# Fitting a minibinder to a Streptomyces helix-turn-helix regulator

The surface in question runs from a loop carrying a phenylalanine and a glutamine into a helix that begins with a pair of prolines, with leucines and several arginines nearby. It belongs to our target, a helix-turn-helix transcriptional regulator from Streptomyces.

Target sequence: MGLAERRRAVGYSQETLAHLLGVDRTTVGRWESGRVFPQPPQRRGLANALGLSLDELDCLPLGSRRPLGARPRNPRHRESPTR

Starting minibinder, 94 residues long: SEYEELMEYLDELEKAVKEALKNGEGKKMLRLFIEAGDRLIKYAKKKSPEIAEDLKGFRKHIRKALENPESQRDYEQDSDYVLDMLREALEALQ

A model of the two together, with the target as the first chain:
């Protein structure tokens, strides 16, 4: 079940969800197609609106490849060690 | 190449963002992200007007966070996520 299906199951149109989150409807469309990822404040608002934890939100198929934490690292060796 | 220069720029951006966070300078972090957005938008206009438009949306919402402390905290907590978003946008333009 993807983001668009979850939004509909909760009962929001794209327009209503966009208004609730303070974004344009086209931004919701871009999230649902996986073209862009929601930014940090939008992630929290989106999770709250959909009745999901942030972890559950990050696991939804947004029409994109995978959640941020599972994204392949840059080929550089040093990006992981300090955090 | 300009792509490689921007990759290095994003590495330097990461260092600057982490230093700003260490020093409690969340607004400086947001301004660094806005500047990165400006640089990537300029490059994206040459490659993909669609990605350039997406980056303009990214920049707009970070500008809003300068006026909203709760949004600023969200960016501070998830700064690695934002850095990864910028890297993915750049990789899509190569």
């Amino acid at each position: 079940m993807g983001l668009a299906e979850r939004r509909r199951a909760v009962g929001y149109s794209q327009e209503t969800l966009a208004h609730l989150l303070g974004v344009d409807r086209t931004t919701v469309g871009r999230w649902e197609s996986g073209r862009v990822f929601p930014q940090p404040p939008q992630r929290r608002g989106l999770a709250n609106a959909l009745g999901l934890s942030l972890d559950e939100l990050d696991c939804l198929p947004l029409g994109s490849r995978r959640p941020l934490g599972a994204r392949p690292r840059n080929p550089r060796h040093r990006e992981s060690p300090t955090r | 190449s300009e792509y490689e220069e921007l990759m290095e720029y994003l590495d330097e951006l990461e260092k600057a963002v982490k230093e700003a966070l260490k020093n409690g300078e969340g607004k400086k972090m947001l301004r660094l992200f806005i500047e990165a957005g400006d640089r990537l938008i300029k490059y994206a206009k040459k490659k993909s007007p669609e990605i350039a438009e997406d980056l303009k949306g990214f920049r707009k919402h970070i500008r809003k966070a300068l006026e909203n402390p709760e949004s600023q905290r969200d960016y501070e907590q998830d700064s690695d996520y934002v850095l990864d978003m910028l890297r993915e946008a750049l990789e899509a333009l190569q």

However believable they look, the structures and binding effects here are all computed, not measured. In each round, a script makes one swap in the parent sequence, the best binder so far.

## Round 1: What does D78Q do?

Asp78, in binder helix 4, becomes glutamine. The starting design cannot be placed reliably on the target, so the aspartate's contacts are unknown.

Prediction: Binding is improved, and D78Q enters the parent sequence. Gln78 hydrogen-bonds to the target's Arg43 and Pro40 backbone, and rests against its Pro40 and Leu54. A longer, neutral side chain probably suits this partly greasy spot better than a charged one.

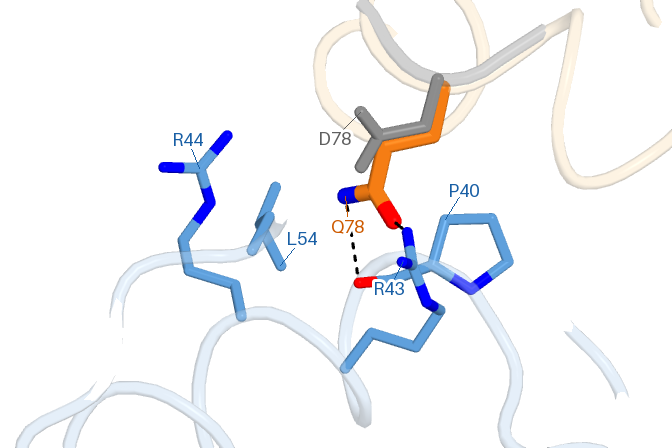
D78Q by target Pro40, Arg43, Arg44 and Leu54 (blue), with the old side chain (gray) overlaid on the pose of the new (orange). Here and below, any dashes link polar atoms that lie close in one sampled model; a bond that most other predictions lack is treated as absent in the text.

## Round 2: How does Y81F fare?

Tyr81 in binder helix 4 hydrogen-bonds to the target's Pro38 backbone and lies against its Arg43 and Leu68. Phenylalanine removes the hydroxyl.

Prediction: The swap reduces modelled binding and is dropped. Phe81 meets target Pro40 and Arg43 in a shifted pose, and binder Asp74 stops leaning on target Arg44. The lost hydrogen bond is the likely cost.

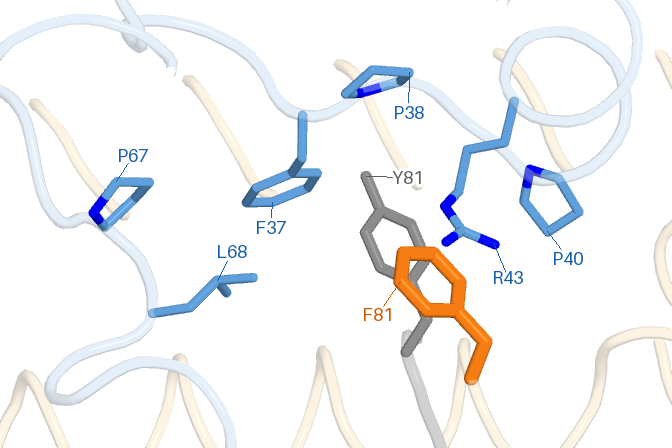
Y81F with target Pro38, Pro40, Arg43 and Leu68.

## Round 3: What happens with Y75D?

Aspartate replaces Tyr75 of binder helix 4, which hydrogen-bonds to the target's Gln39 and covers its Pro40 and Pro41.

Prediction: Binding is sharply reduced, so tyrosine stays. No dependable arrangement of the complex emerges. Aromatic rings stack well on prolines, which a small carboxylate presumably cannot imitate.

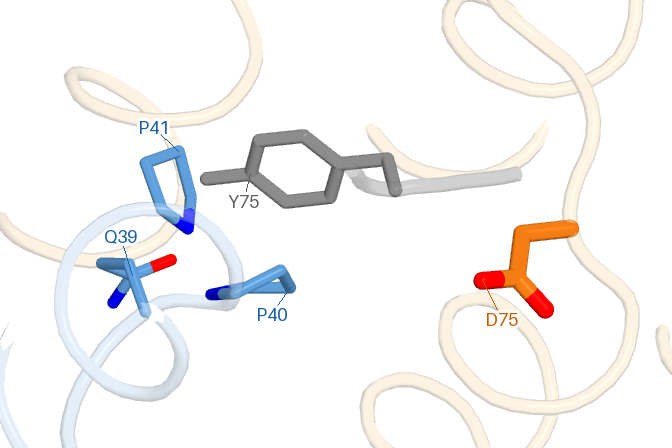
Y75D overlaid on the parent's pose, by target Gln39, Pro40 and Pro41.

## Round 4: Does L66I make a difference?

Leu66, in binder helix 3, has no lasting contact with the target. It becomes its isomer, isoleucine.

Prediction: Binding is essentially unchanged, and the parent stands. Ile66 also stays clear of the target. The pose moves, bringing binder Asp54 and Ala89 against target Leu68 and binder Gln78 against target Arg43, to no evident benefit.

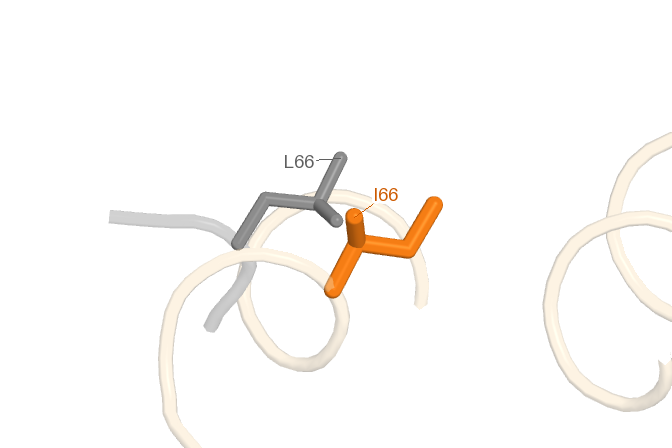
L66I, with no target residue near enough to draw.

## Round 5: What comes of Y75H?

Histidine puts a smaller, more polar ring in place of binder Tyr75, the partner of the target's Gln39, Pro40 and Pro41.

Prediction: Expected binding is greatly reduced, and the swap is discarded. The binder no longer has a clear position. Aromaticity alone seems insufficient, so tyrosine's size, its hydroxyl or both may matter.

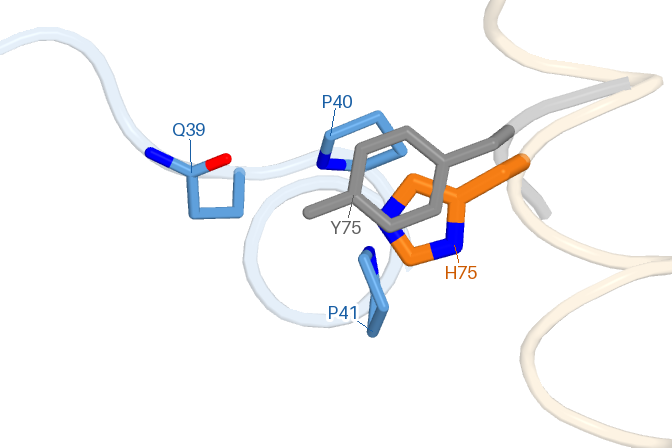
Y75H overlaid on the parent's pose, by target Gln39, Pro40 and Pro41.

## Round 6: How does D54N play out?

Asp54 in binder helix 3 forms a salt bridge with target Arg35. Asparagine keeps the shape without the charge.

Prediction: There is little change in computed binding, and the parent is kept. The pose shifts, and Asn54 only grazes target Arg35 and Val36, suggesting that the salt bridge contributes little.

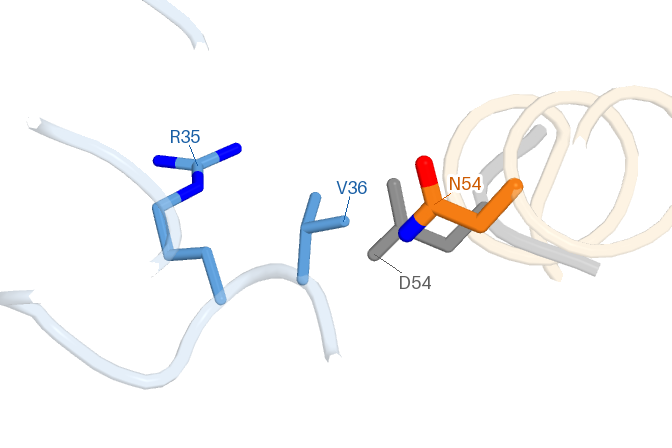
D54N beside target Arg35 and Val36.

## Round 7: What is the effect of H61D?

His61, in binder helix 3, rests against target Gln39. Aspartate trades its ring for a negative charge.

Prediction: Binding stays about level, so histidine remains. Asp61 still meets target Gln39 in an adjusted pose, so this contact apparently needs no ring.

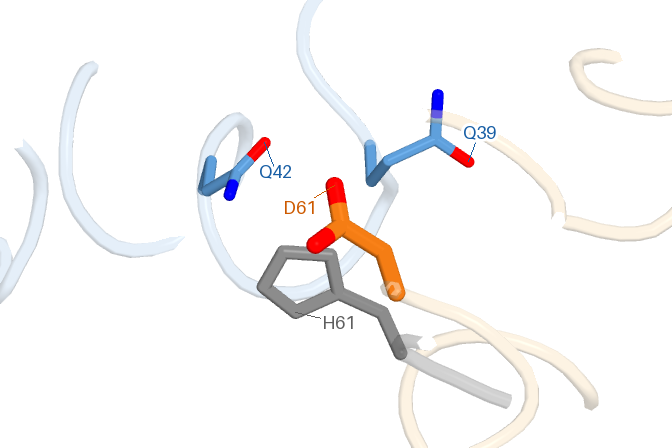
H61D beside target Gln39 and Gln42.

## Round 8: Does S71A matter?

Ser71 in binder helix 4 just brushes target Pro41. Alanine takes away its hydroxyl.

Prediction: Modelled binding is practically unchanged, and the swap is not kept. Ala71 makes the same faint contact, while a shift settles binder Gln78 against target Arg43. The hydroxyl looks dispensable.

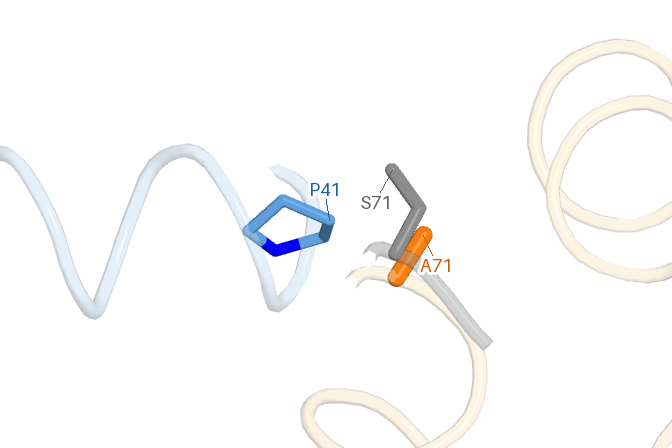
S71A next to target Pro41.

## Round 9: What about H61T?

Binder His61, which leans on target Gln39, now becomes the small, polar threonine.

Prediction: Binding is about the same, leaving the parent in place. Thr61 touches target Gln39 and hydrogen-bonds to it, but the pose moves and binder Glu50 loses its salt bridge to target Arg35. Gain and loss may cancel.

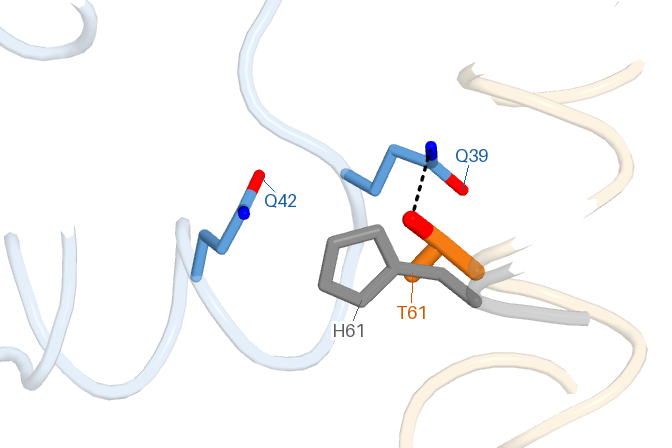
H61T beside target Gln39 and Gln42.

## Round 10: Where does P49A lead?

Pro49 in binder helix 3 makes no consistent target contact. Alanine frees its backbone from the proline ring.

Prediction: No appreciable change in binding follows, and proline stays. The pose shifts, but Ala49 does not engage the target either, which probably explains the indifference.

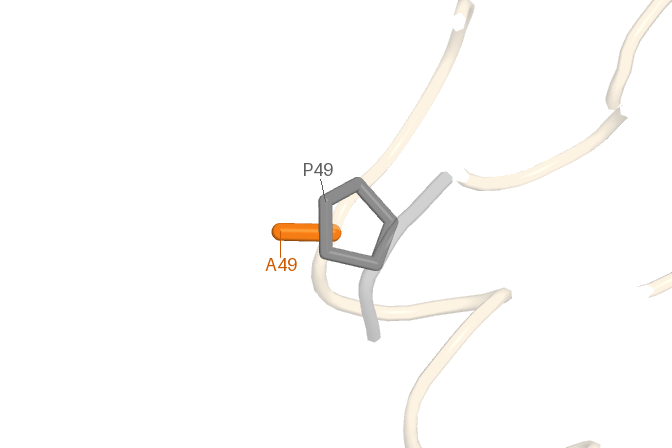
P49A, with no target residue near enough to draw.

## Round 11: How does D54E fare?

Glutamate lengthens binder Asp54, the salt-bridge partner of target Arg35, by one carbon.

Prediction: The swap improves computed binding and joins the parent sequence. In a shifted pose, Glu54 lies against target Phe37 and hydrogen-bonds to its backbone. Since removing the charge with asparagine did little, extra reach is the likely advantage.

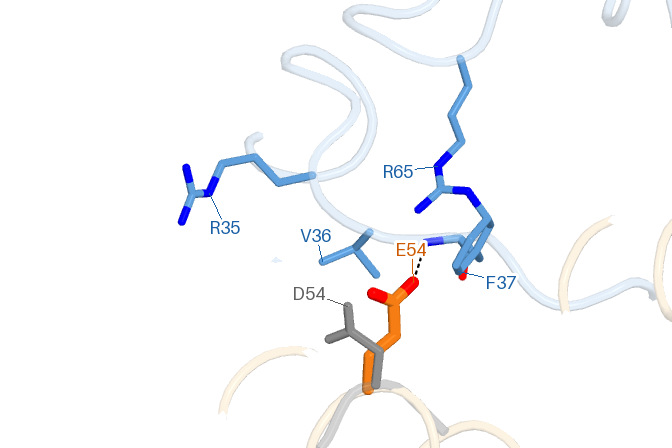
D54E with target Arg35, Val36, Phe37 and Arg65.

## Round 12: What does A89L do?

Ala89 in binder helix 4 has no regular partner on the target. Leucine adds hydrophobic bulk.

Prediction: Binding is greatly improved, and A89L is carried forward. Leu89 reaches target Phe37. As the pose adjusts, binder Glu88 also meets that ring, and binder Tyr81 picks up contact with target Leu68. Burying more of the phenylalanine plausibly drives the gain.

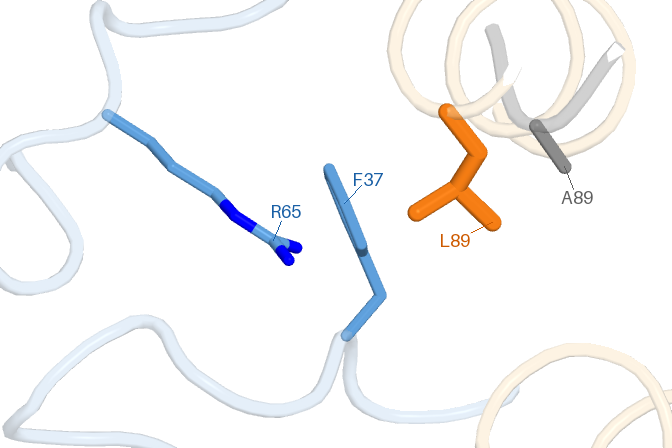
A89L beside target Phe37 and Arg65.

## Round 13: What happens with M85W?

Met85 in binder helix 4 also sits against target Phe37. Tryptophan puts a large aromatic group there.

Prediction: Expected binding is strongly reduced, so methionine stays. Trp85 still touches the ring, but the binder moves, parting its Leu89 from target Phe37 and breaking its Glu91 salt bridge to target Arg71. The rigid bulk seems to pry neighbors away.

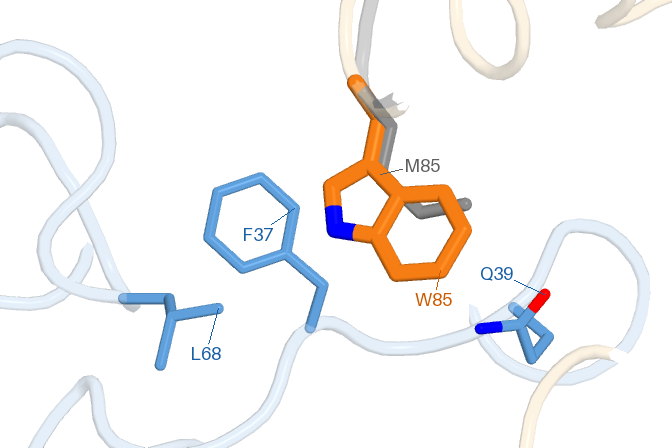
M85W by target Phe37, Gln39 and Leu68, with the parent overlaid on the new pose.

## Round 14: What comes of S71W?

Tryptophan replaces binder Ser71, which only skims target Pro41.

Prediction: Binding is effectively unchanged, and serine is retained. Trp71 makes fuller contact with that proline, yet small and large residues fare alike, suggesting a tolerant spot at the interface's edge.

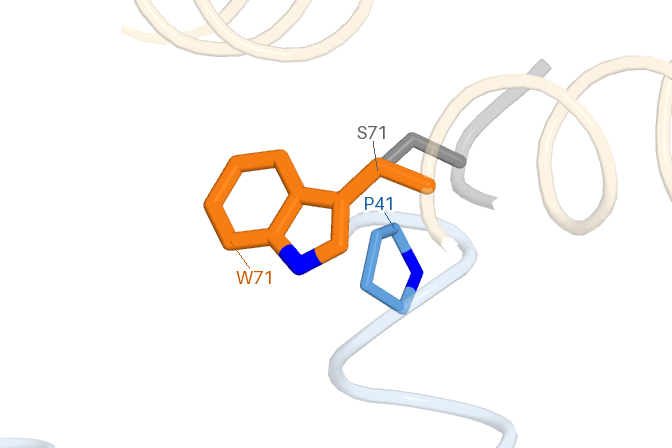
S71W next to target Pro41.

## Round 15: How does Y75L play out?

Binder Tyr75, hydrogen-bonded to the target's Gln39 and lying over its Pro40 and Pro41, becomes the hydrophobic leucine.

Prediction: A large reduction in modelled binding rules the swap out. The binder cannot be placed with any certainty. With aspartate and histidine faring similarly, the site probably favors tyrosine's combination of broad ring and hydroxyl.

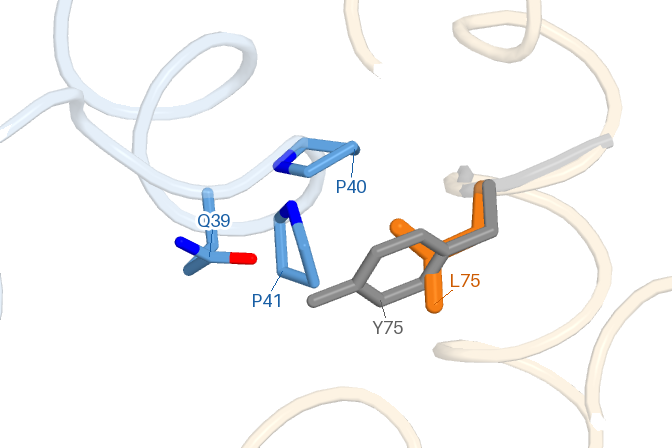
Y75L overlaid on the parent's pose, by target Gln39, Pro40 and Pro41.

## Round 16: Does D80Y make a difference?

Asp80 in binder helix 4, which has no persistent target contact, becomes tyrosine.

Prediction: Binding is steeply reduced, and aspartate stays. No trustworthy complex is found, and the contacts do not explain why. Losing negative charge near an arginine-rich surface is one possibility.

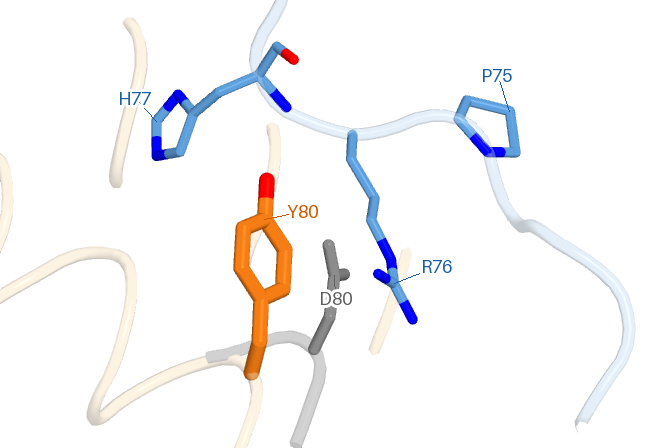
D80Y overlaid on the parent's pose, by target Pro75, Arg76 and His77.

## Round 17: What is the effect of Y81R?

Arginine replaces binder Tyr81, which hydrogen-bonds to the target's Pro38 backbone and nestles against its Arg43 and Leu68.

Prediction: The swap severely reduces computed binding and is dropped. The binder's placement becomes uncertain. Phenylalanine cost less, so losing the ring, adding positive charge near target Arg43, or both may deepen the damage.

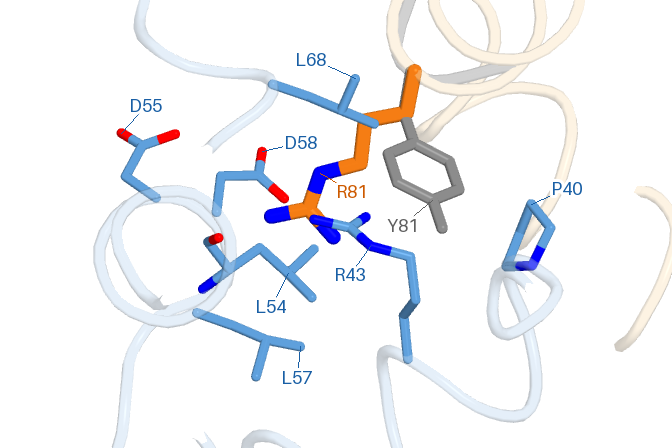
Y81R overlaid on the parent's pose, by target Pro40, Arg43, Leu54 and Leu68.

## Round 18: What about L89W?

Binder Leu89, in contact with target Phe37, grows into tryptophan.

Prediction: Binding is much reduced, so leucine remains. Trp89 keeps that contact, but the pose shifts. Binder Glu54 loses hold of the target's Val36 and Phe37 backbone, and binder Glu91 loses its salt bridge to target Arg71. A new bridge from binder Glu88 to target Arg66 does not compensate. Alanine appears too short here and tryptophan too bulky.

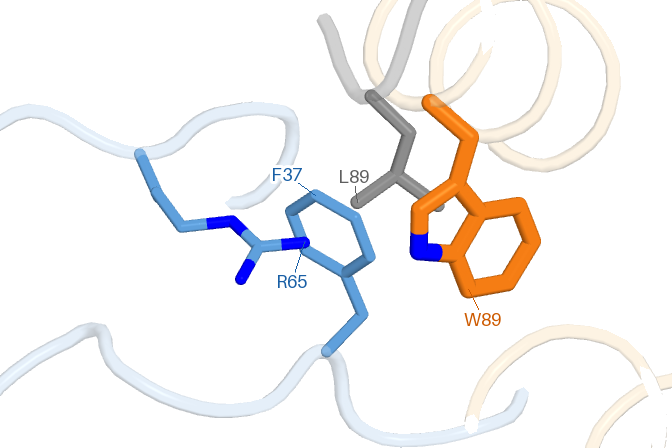
L89W beside target Phe37 and Arg65.

## What does this target want from a binder?

The best design carries D78Q, D54E and A89L. Its interface is confidently modelled, and its predicted binding is greatly improved over the start.

Final sequence: SEYEELMEYLDELEKAVKEALKNGEGKKMLRLFIEAGDRLIKYAKKKSPEIAEELKGFRKHIRKALENPESQRDYEQQSDYVLDMLRELLEALQ

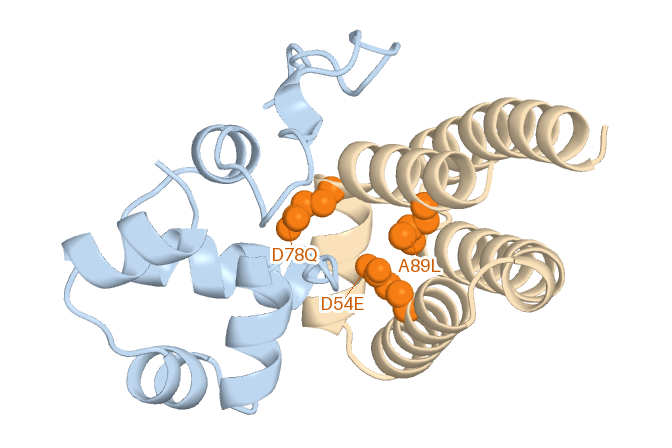
The final complex, with the target pale blue, the binder pale orange and the changed side chains as orange spheres.

The predictions favor an interface carried mainly by binder helix 4. Around the target's Pro38 to Arg43, they prefer side chains that combine close packing with hydrogen bonds: the binder's Tyr75, Gln78 and Tyr81. Around target Phe37, they favor the binder's medium-sized, hydrophobic Met85 and Leu89, with its Glu54 long enough to reach the target backbone.

Acidic residues complement the target's arginines in the final model, where binder Glu54, Asp74, Asp84 and Glu91 pair with target Arg65, Arg44, Arg76 and Arg71, respectively, though no swap isolates these bridges. Binder positions 49, 61, 66 and 71 tolerate the swaps tried. The predictions argue against replacing the binder's Tyr75 or Tyr81, putting tyrosine at its position 80, or crowding target Phe37 with tryptophan at binder position 85 or 89.